The target is a DUF4440 domain-containing protein from Actinomycetes.

Target sequence: MTGKDAMDLVDAERHLHAAQRCGDLDALDALLHPRVVGAGPDGALFTKADDLDTYRSGSLRILRLEEEAVTVRDEGKTGVTDLIATVEAIHDGTETVARLRYTRLWVHQDSRWRVIAATYAPR

Starting binder sequence: EILKYIKVFKKTMKQMKKESEEDLKIYKQMLSILKKYAEEEEKSGSESEEEIEEAFELVDELEEIFEELRRRRRRRR

Predicted structure:
Amino acid sequence: MTGKDAMDLVDAERHLHAAQRCGDLDALDALLHPRVVGAGPDGALFTKADDLDTYRSGSLRILRLEEEAVTVRDEGKTGVTDLIATVEAIHDGTETVARLRYTRLWVHQDSRWRVIAATYAPR
Amino acid sequence: EILKYIKVFKKTMKQMKKESEEDLKIYKQMLSILKKYAEEEEKSGSESEEEIEEAFELVDELEEIFEELRRRRRRRR
């Protein structure tokens, strides 16, 4: 399903976060480019498989994710999103709450937006 | 293909705020990702050697801009 035709990168961010909240592996698989690479606060890089494994294994379960200060730049075939989110999650059995800044580069392919690069860090 | 991504990041980095250490850390994180893409394209035997060299040249340009910004911040502090 094509969903929204490249018109709303904000909606793509919303769908991504909903998939993360639900641990929806099929939705995450669709929103992440096969070659996506992410970087965490310490500079460690992770792949799509690494990211999906945290949800599949249950080591990360997101309870709440609230977006704020969302900035979007849509260039037609690529886009950038930059946002602050408050994330409440269970990580390895421990409940945590963090305010994180996310920056993602998106590409528009096959009538949908997919993340090709992502960063996150504590705010 | 990869040159398109690097060019978008170059444009993005020129347009981003450069006021805080947080901003610079984001730039560094993004540079690390782009460098990984260039290295993987080189390994995979993607399009041409010329395109691979151009991709690394663009990554180097972005790193130079980052280092200049970091040096300016340290001198002003």
């Amino acid at each position: 399903m094509t969903g929204k035709d490249a018109m709303d990168l904000v909606d793509a961010e919303r769908h991504l976060h909903a998939a993360q909240r639900c641990g929806d592996l099929d939705a995450l698989d669709a929103l992440l480019h096969p070659r996506v690479v992410g970087a965490g606060p310490d500079g460690a890089l992770f792949t799509k498989a690494d990211d999906l494994d945290t949800y599949r294994s249950g080591s990360l379960r997101i309870l709440r994710l609230e977006e704020e200060a969302v900035t979007v730049r849509d260039e037609g075939k690529t886009g950038v999103t930059d946002l602050i989110a408050t994330v409440e999650a269970i990580h390895d059995g421990t409940e945590t709450v963090a305010r994180l800044r996310y920056t993602r580069l998106w590409v528009h392919q096959d009538s949908r937006w997919r993340v090709i690069a992502a960063t996150y860090a504590p705010r | 293909e990869i040159l398109k991504y690097i060019k978008v990041f170059k444009k993005t980095m020129k347009q981003m705020k450069k006021e805080s250490e947080e901003d610079l850390k984001i730039y560094k994180q993004m540079l690390s990702i782009l460098k990984k893409y260039a290295e993987e394209e080189e390994k995979s035997g993607s399009e041409s050697e010329e395109e691979i060299e151009e991709a690394f040249e663009l990554v180097d340009e972005l790193e130079e801009i980052f280092e200049e910004l970091r040096r300016r911040r340290r001198r002003r502090r």

All structures and binding outcomes here are computed predictions, not laboratory measurements.

Problem: The binder's Thr12, on helix 1, rests against target Val80, while its Tyr27, on helix 2, has no lasting contact. What does T12F+Y27Q do?

Solution: Computed binding goes up, and this mutant becomes the baseline. Phe12 covers target Val80, Asp82 and Thr103, and Gln27 hydrogen-bonds to that same threonine, although binder Glu22 loses its salt bridges. Broader coverage of the target's strands and the new polar contact may both contribute.

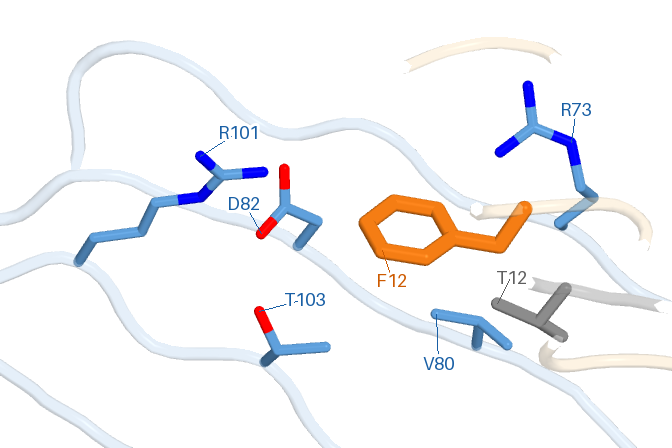
T12F is shown with the old side chain in gray, the new one in orange, and target residues including Val80, Asp82 and Thr103 in blue. In every panel, a dashed line is a polar contact in that particular model; the text counts only contacts that most of the models share.

Problem: Binder Tyr5 lies against target Thr78, Val107 and Ile116. How does Y5V compare?

Solution: The calculation favors it, so Y5V joins the baseline. Val5 keeps target Ile116 and trades the other partners for Leu105. A compact, branched side chain probably fits these aliphatic residues better than a long aromatic one.

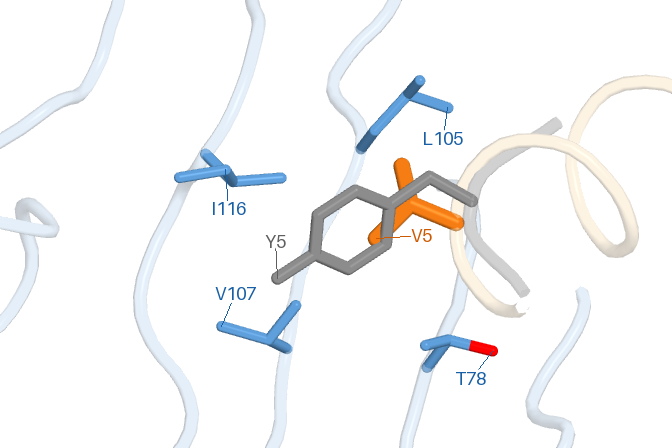
Y5V appears beside target Thr78, Leu105, Val107 and Ile116.

Problem: Binder Val8 sits among target Arg73, Glu75, Thr78, Gly79 and Val80. Binder Tyr37 hydrogen-bonds to the target backbone at Arg35, Val37 and Ile116, and binder Glu41 pairs with the charge of Arg35. What follows from V8K+Y37F+E41Y?

Solution: A large predicted loss follows, and the baseline stays. The binder can no longer be placed reliably, so its new contacts are unknown. The mutations put a charge at a packed position and remove a hydroxyl and a salt-bridging acid, but none can be blamed individually.

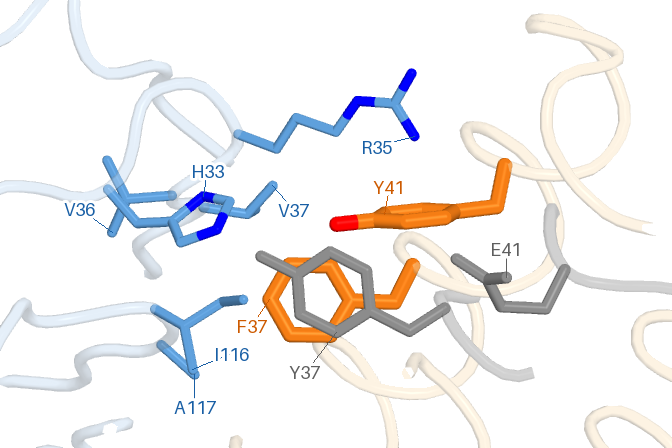
Y37F+E41Y is drawn with target Arg35, Val37 and Ile116.

Problem: Binder Lys11 touches target Arg73 and forms a salt bridge with Glu75. Binder Met30 lies across target Thr103, Leu105, Ala117, Ala118 and Thr119. How does K11E+M30H fare?

Solution: It is predicted to weaken binding greatly and is dropped. Glu11 still touches target Arg73 but loses the salt bridge. His30 keeps methionine's neighbors and adds hydrogen bonds to target Thr119 and the Thr103 backbone. Repulsion from target Glu75, the cost of burying a polar ring, or both may outweigh those bonds.

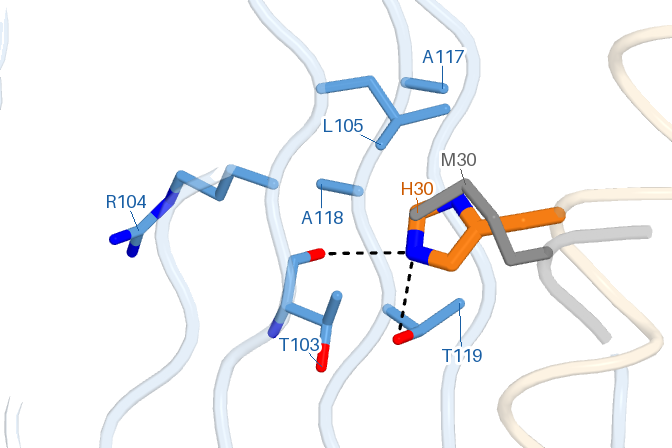
M30H is shown against target Thr103, Leu105, Ala117 and Thr119.

Problem: The ring of binder Phe9 leans on target Leu105. What is the effect of F9A?

Solution: Computed binding falls sharply, so Phe9 stays. Ala9 hardly reaches target Leu105, and binder Val5 loses its contact there too. New salt bridges from binder Glu22 do not compensate. Hydrophobic bulk at position 9 seems to help seat this part of helix 1.

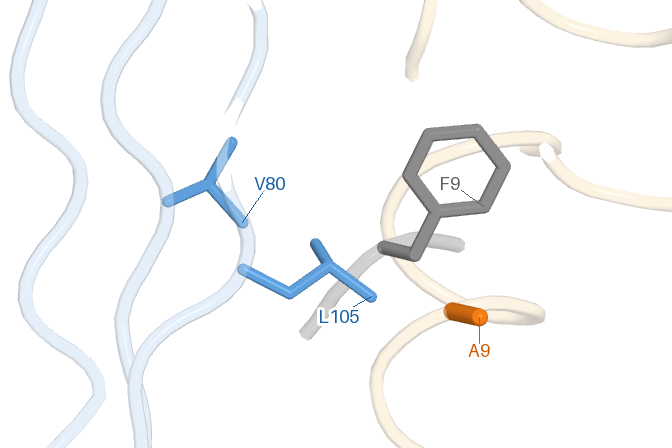
F9A appears with target Val80 and Leu105.

Problem: Binder Lys4 grazes target Thr78, binder Gln29 touches target Ala39 and hydrogen-bonds to the Gly40 backbone, and binder Ser32 has no regular partner. What comes of K4S+Q29N+S32R?

Solution: The result is a predicted gain, and all three mutations enter the baseline. Ser4 remains peripheral, Asn29 keeps target Ala39 without the backbone bond, and Arg32 hydrogen-bonds to the backbone of target Gly43. Arginine's long reach is a plausible cause, though it is not tested alone.

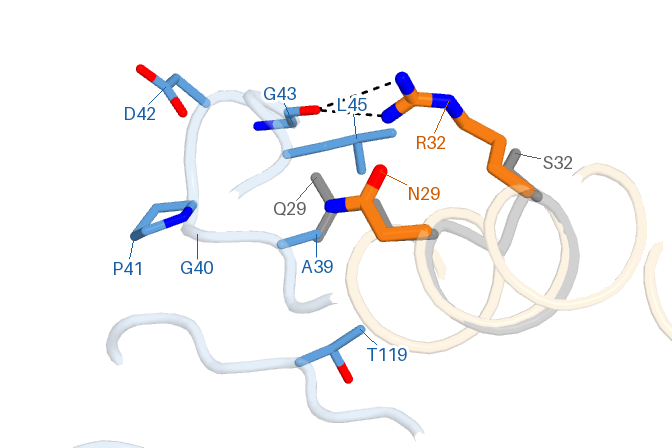
Q29N+S32R is drawn near target Ala39, Gly40 and Gly43.

Problem: Binder Val8 nestles against target Arg73, Glu75 and Thr78 through Val80. Does V8I change anything?

Solution: Computed binding is essentially unchanged, and the baseline keeps valine. Ile8 meets the same target residues, suggesting that the site has room for an extra carbon but offers it nothing new.

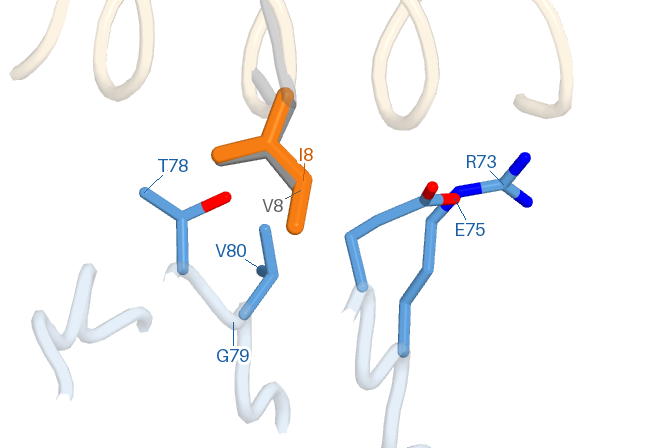
V8I sits among target Arg73, Glu75, Thr78, Gly79 and Val80.

Problem: Binder Ile26 contacts target Arg101, Thr119 and Tyr120. Binder Tyr37, besides making its backbone bonds, lies on target Val37 and Ile116. Where does I26S+Y37L land?

Solution: The calculation puts it about level with the baseline, which is retained. Ser26 hydrogen-bonds to target Thr119, Leu37 only brushes the surface, and binder Ile33 gains target Ala117. Tyrosine's bonds disappear, along with salt bridges to target Arg35 and Arg101. The contacts do not explain why this costs so little.

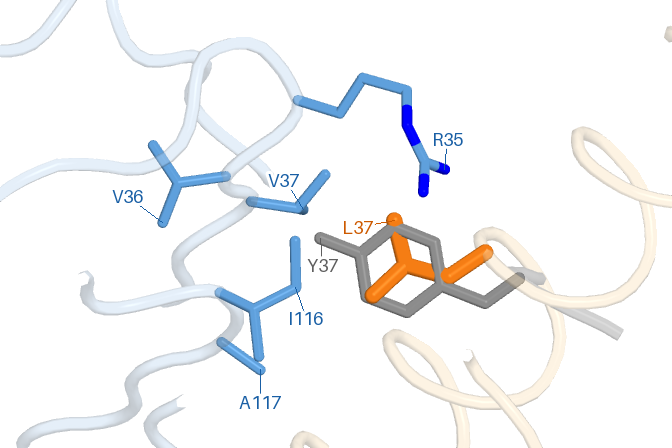
Y37L is shown beside target Arg35, Val37, Ile116 and Ala117.

Problem: Binder Val8 occupies the patch around target Thr78, binder Arg32 bonds to the backbone of target Gly43, and binder Glu41 pairs with target Arg35. What about V8N+R32W+E41D?

Solution: This mutant is expected to hurt binding and is set aside. Asn8 hydrogen-bonds to target Arg73 and Thr78, Trp32 rests on target Leu45 in place of the backbone bond, and Asp41 preserves the salt bridge. Asparagine's bonds may not repay the cost of shedding water, but the other mutations could also be responsible.

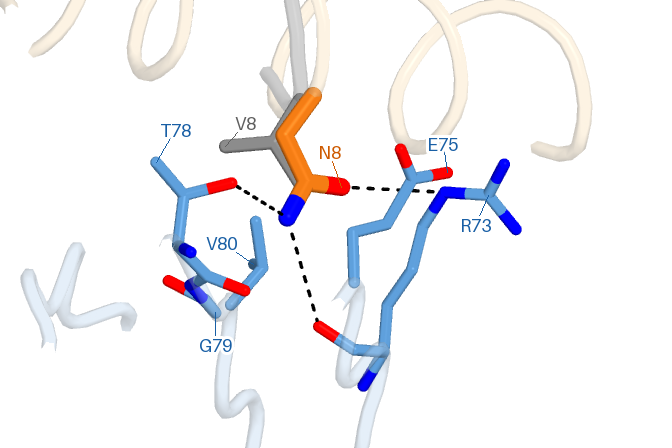
V8N appears with target Arg73, Glu75, Thr78 and Val80.

Problem: Binder Val8 touches the target from Arg73 to Val80, binder Tyr37 bonds to the backbone around target Val37, and binder Glu39 has no persistent contact. How does V8I+Y37L+E39K compare?

Solution: There is no clear predicted change, and the baseline stands. Ile8 keeps most of valine's partners, Lys39 stays out of the interface, and Leu37 here fits against target Val37 and Ile116. Tyrosine's hydrogen bonds again appear dispensable, at least when leucine replaces it.

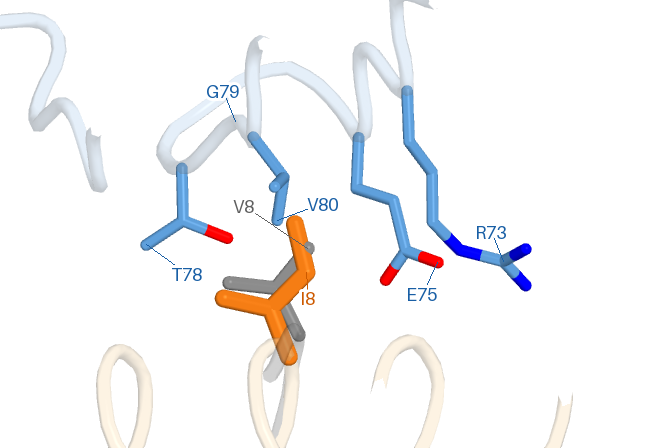
V8I is drawn against target Glu75, Thr78, Gly79 and Val80.

Problem: Binder Gln15 hydrogen-bonds to target Arg73. What happens with Q15L?

Solution: Computed binding goes down, so glutamine is kept. Leu15 touches target Arg73 but cannot accept a hydrogen bond, and binder Glu19 and Asp23 lose contacts with target Arg101. A polar partner probably suits the charged end of Arg73 better than a hydrocarbon does.

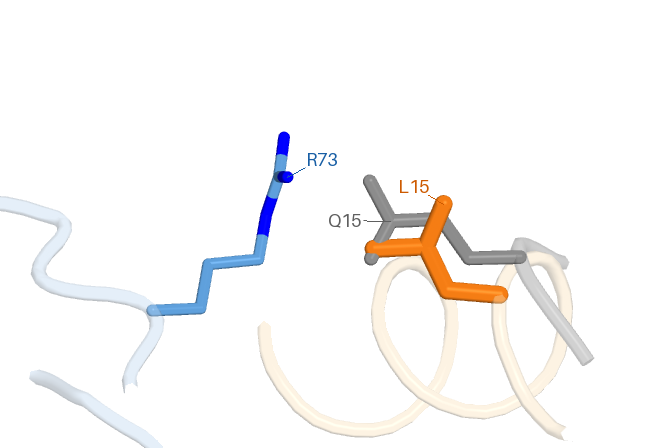
Q15L is shown next to target Arg73.

Problem: Binder Val8 lies by target Thr78 and Val80, and binder Ile26 by target Arg101, Thr119 and Tyr120. What does V8I+I26S yield?

Solution: Predicted binding holds about steady, and neither mutation is adopted. Ile8 retains valine's contacts, while Ser26 exchanges packing for a hydrogen bond to target Thr119. Since V8I alone is neutral, that exchange looks roughly even.

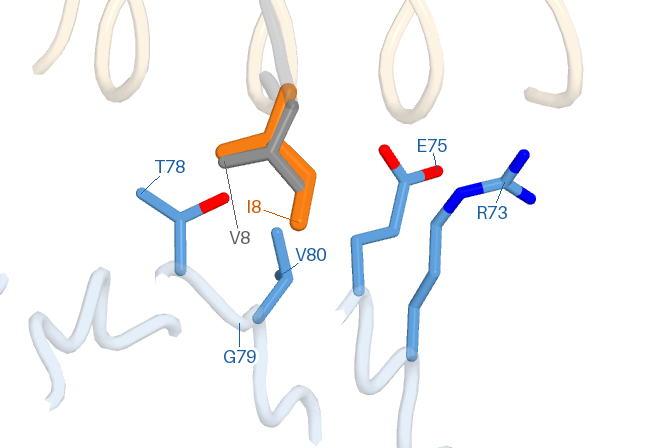
V8I is pictured with target Arg73, Glu75, Thr78 and Val80.

Problem: The binder's Val5 and Phe9 share target Leu105, with Val5 also reaching target Ile116. Binder Lys36 lies along target Leu45. How does V5N+F9I+K36R do?

Solution: The calculation disfavors it, leaving the baseline in place. Asn5 keeps only target Ile116, Ile9 meets target Leu105 and Ala117, and Arg36 adds target Val37. The binder shifts, its Val8 leaving target Glu75, Gly79 and Val80 for Val107 and Ile116. Reshaping the hydrophobic face of helix 1 may let it slide to a poorer position.

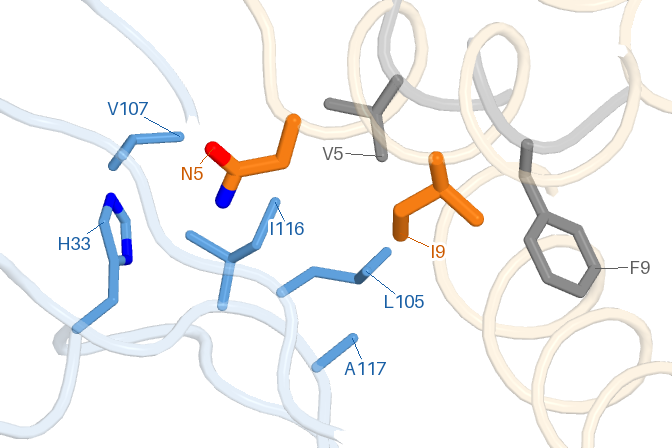
V5N+F9I is shown near target Leu105, Ile116 and Ala117, with the old binder laid onto the new pose.

Problem: Binder Val8 fills the site beside target Gly79, while the binder's Lys25 and Arg32 hydrogen-bond to the target backbone at Pro41 and Gly43, respectively. What results from V8L+K25H+R32Q?

Solution: The predicted loss is large, and the mutant is discarded. Leu8 keeps most of the old packing, but His25 and Gln32 merely skim the target. These shorter side chains no longer make the backbone bonds, which may loosen helix 2, although leucine's different shape could also matter.

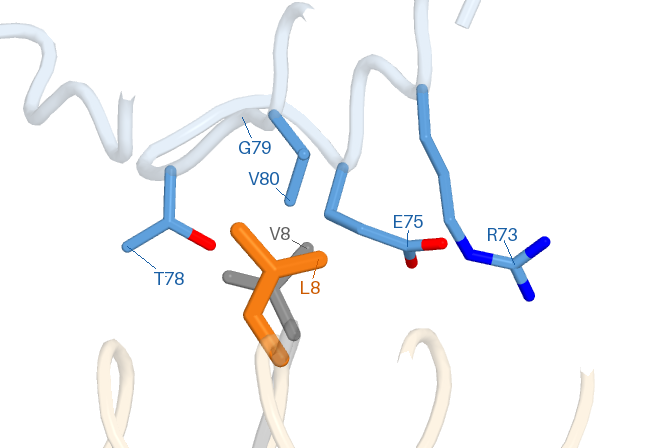
V8L appears among target Glu75, Thr78, Gly79 and Val80.

Problem: Binder Gln27 hydrogen-bonds to target Thr103, and binder Tyr37 both covers and bonds to target Val37 and Ile116. What is predicted for Q27R+Y37D?

Solution: It is strongly disfavored by the calculation and goes no further. No trustworthy bound arrangement emerges, so contacts cannot supply a reason. Arginine might crowd target Thr103, or aspartate might be poorly tolerated against the nonpolar patch that tyrosine covers.

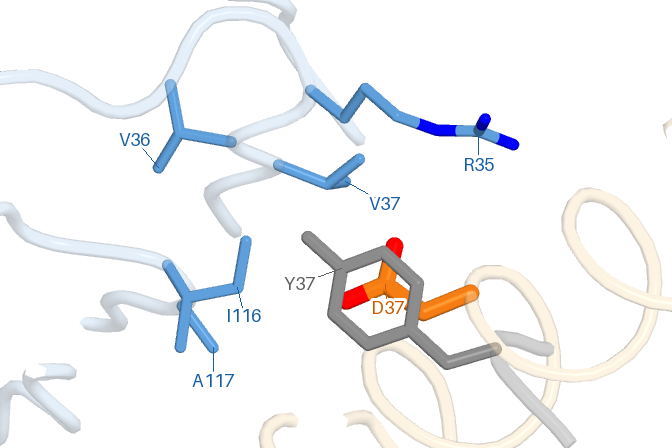
Y37D is drawn with target Arg35, Val37 and Ile116.

Problem: Binder Val5 contacts target Leu105 and Ile116, binder Ile26 contacts target Arg101, Thr119 and Tyr120, and binder Arg32 bonds to target Gly43. How does V5A+I26T+R32L fare?

Solution: Computed binding drops steeply, and the baseline is unchanged. Ala5 scarcely reaches the target and Leu32 has no stable partner, whereas Thr26 keeps isoleucine's neighbors and adds target Ala121. Because position 26 tolerates serine, the lost packing at 5 and lost bond at 32 are the likelier causes.

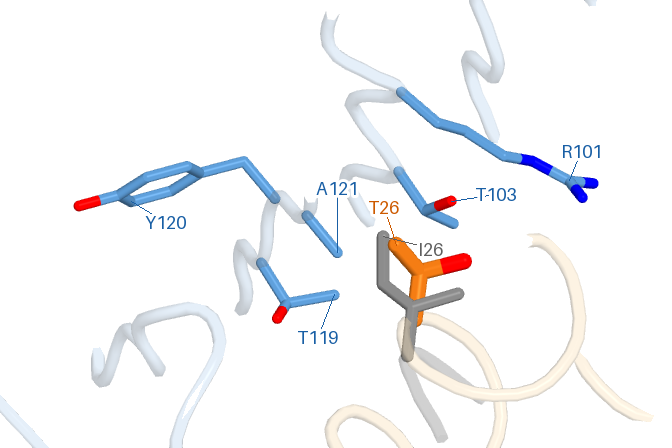
I26T is shown beside target Arg101, Thr119, Tyr120 and Ala121.

Problem: Binder Ser4 lightly touches target Thr78, and binder Val5 rests on target Leu105 and Ile116. What does S4N+V5F do?

Solution: It is predicted to weaken binding and is not kept. Asn4 remains marginal, while Phe5 holds target Ile116 but misses Leu105. Together with the earlier tyrosine, this suggests that rings fit position 5 less well, though an effect of S4N is not excluded.

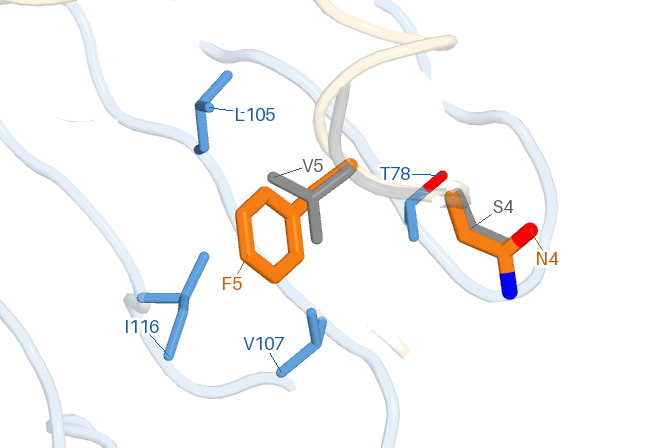
S4N+V5F appears with target Thr78, Leu105, Val107 and Ile116.

The best design overall carries K4S+Y5V+T12F+Y27Q+Q29N+S32R. It has a confidently modelled interface and is a large predicted gain over the start.

Final binder sequence: EILSVIKVFKKFMKQMKKESEEDLKIQKNMLRILKKYAEEEEKSGSESEEEIEEAFELVDELEEIFEELRRRRRRRR

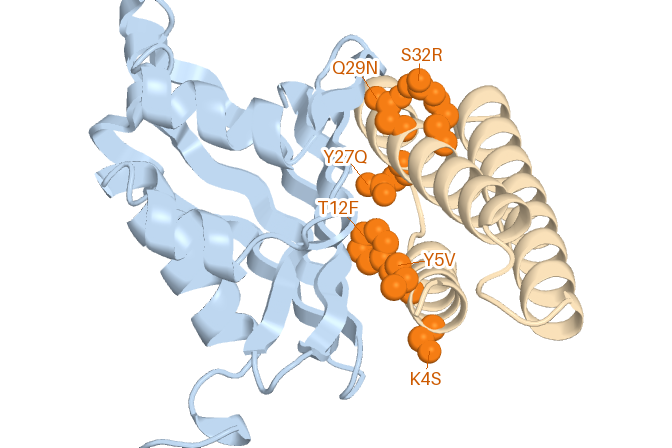
The whole final complex is shown with the target in pale blue, the binder in pale orange, and side chains that differ from the start as orange spheres.

For this target, the predictions favor hydrophobic side chains laid across its strands, bordered by polar contacts. On binder helix 1, that means a compact valine at 5 and a bulky phenylalanine at 9 over target Leu105, valine or isoleucine at 8, and a hydrogen-bonding glutamine at 15 for target Arg73. The binder's Phe12 and Gln27 are favored as a pair around target Thr103. Evidence from combined mutations also supports keeping binder Lys11 opposite target Glu75, a flexible, nonpolar Met30 in the binder's core contact, and long hydrogen-bond donors at binder positions 25 and 32 to reach the target backbone.

The predictions are more permissive at binder position 26, which accepts isoleucine or serine, and at 37, which accepts tyrosine or leucine. They argue most directly against alanine at 9, leucine at 15 and tyrosine at 5. With less certainty, they also discourage tiny or polar residues at 5, polar or charged ones at 8, and acids at 11 or 37. Extra hydrogen bonds bring no assured gain in computed binding where they replace a well-fitting nonpolar side chain.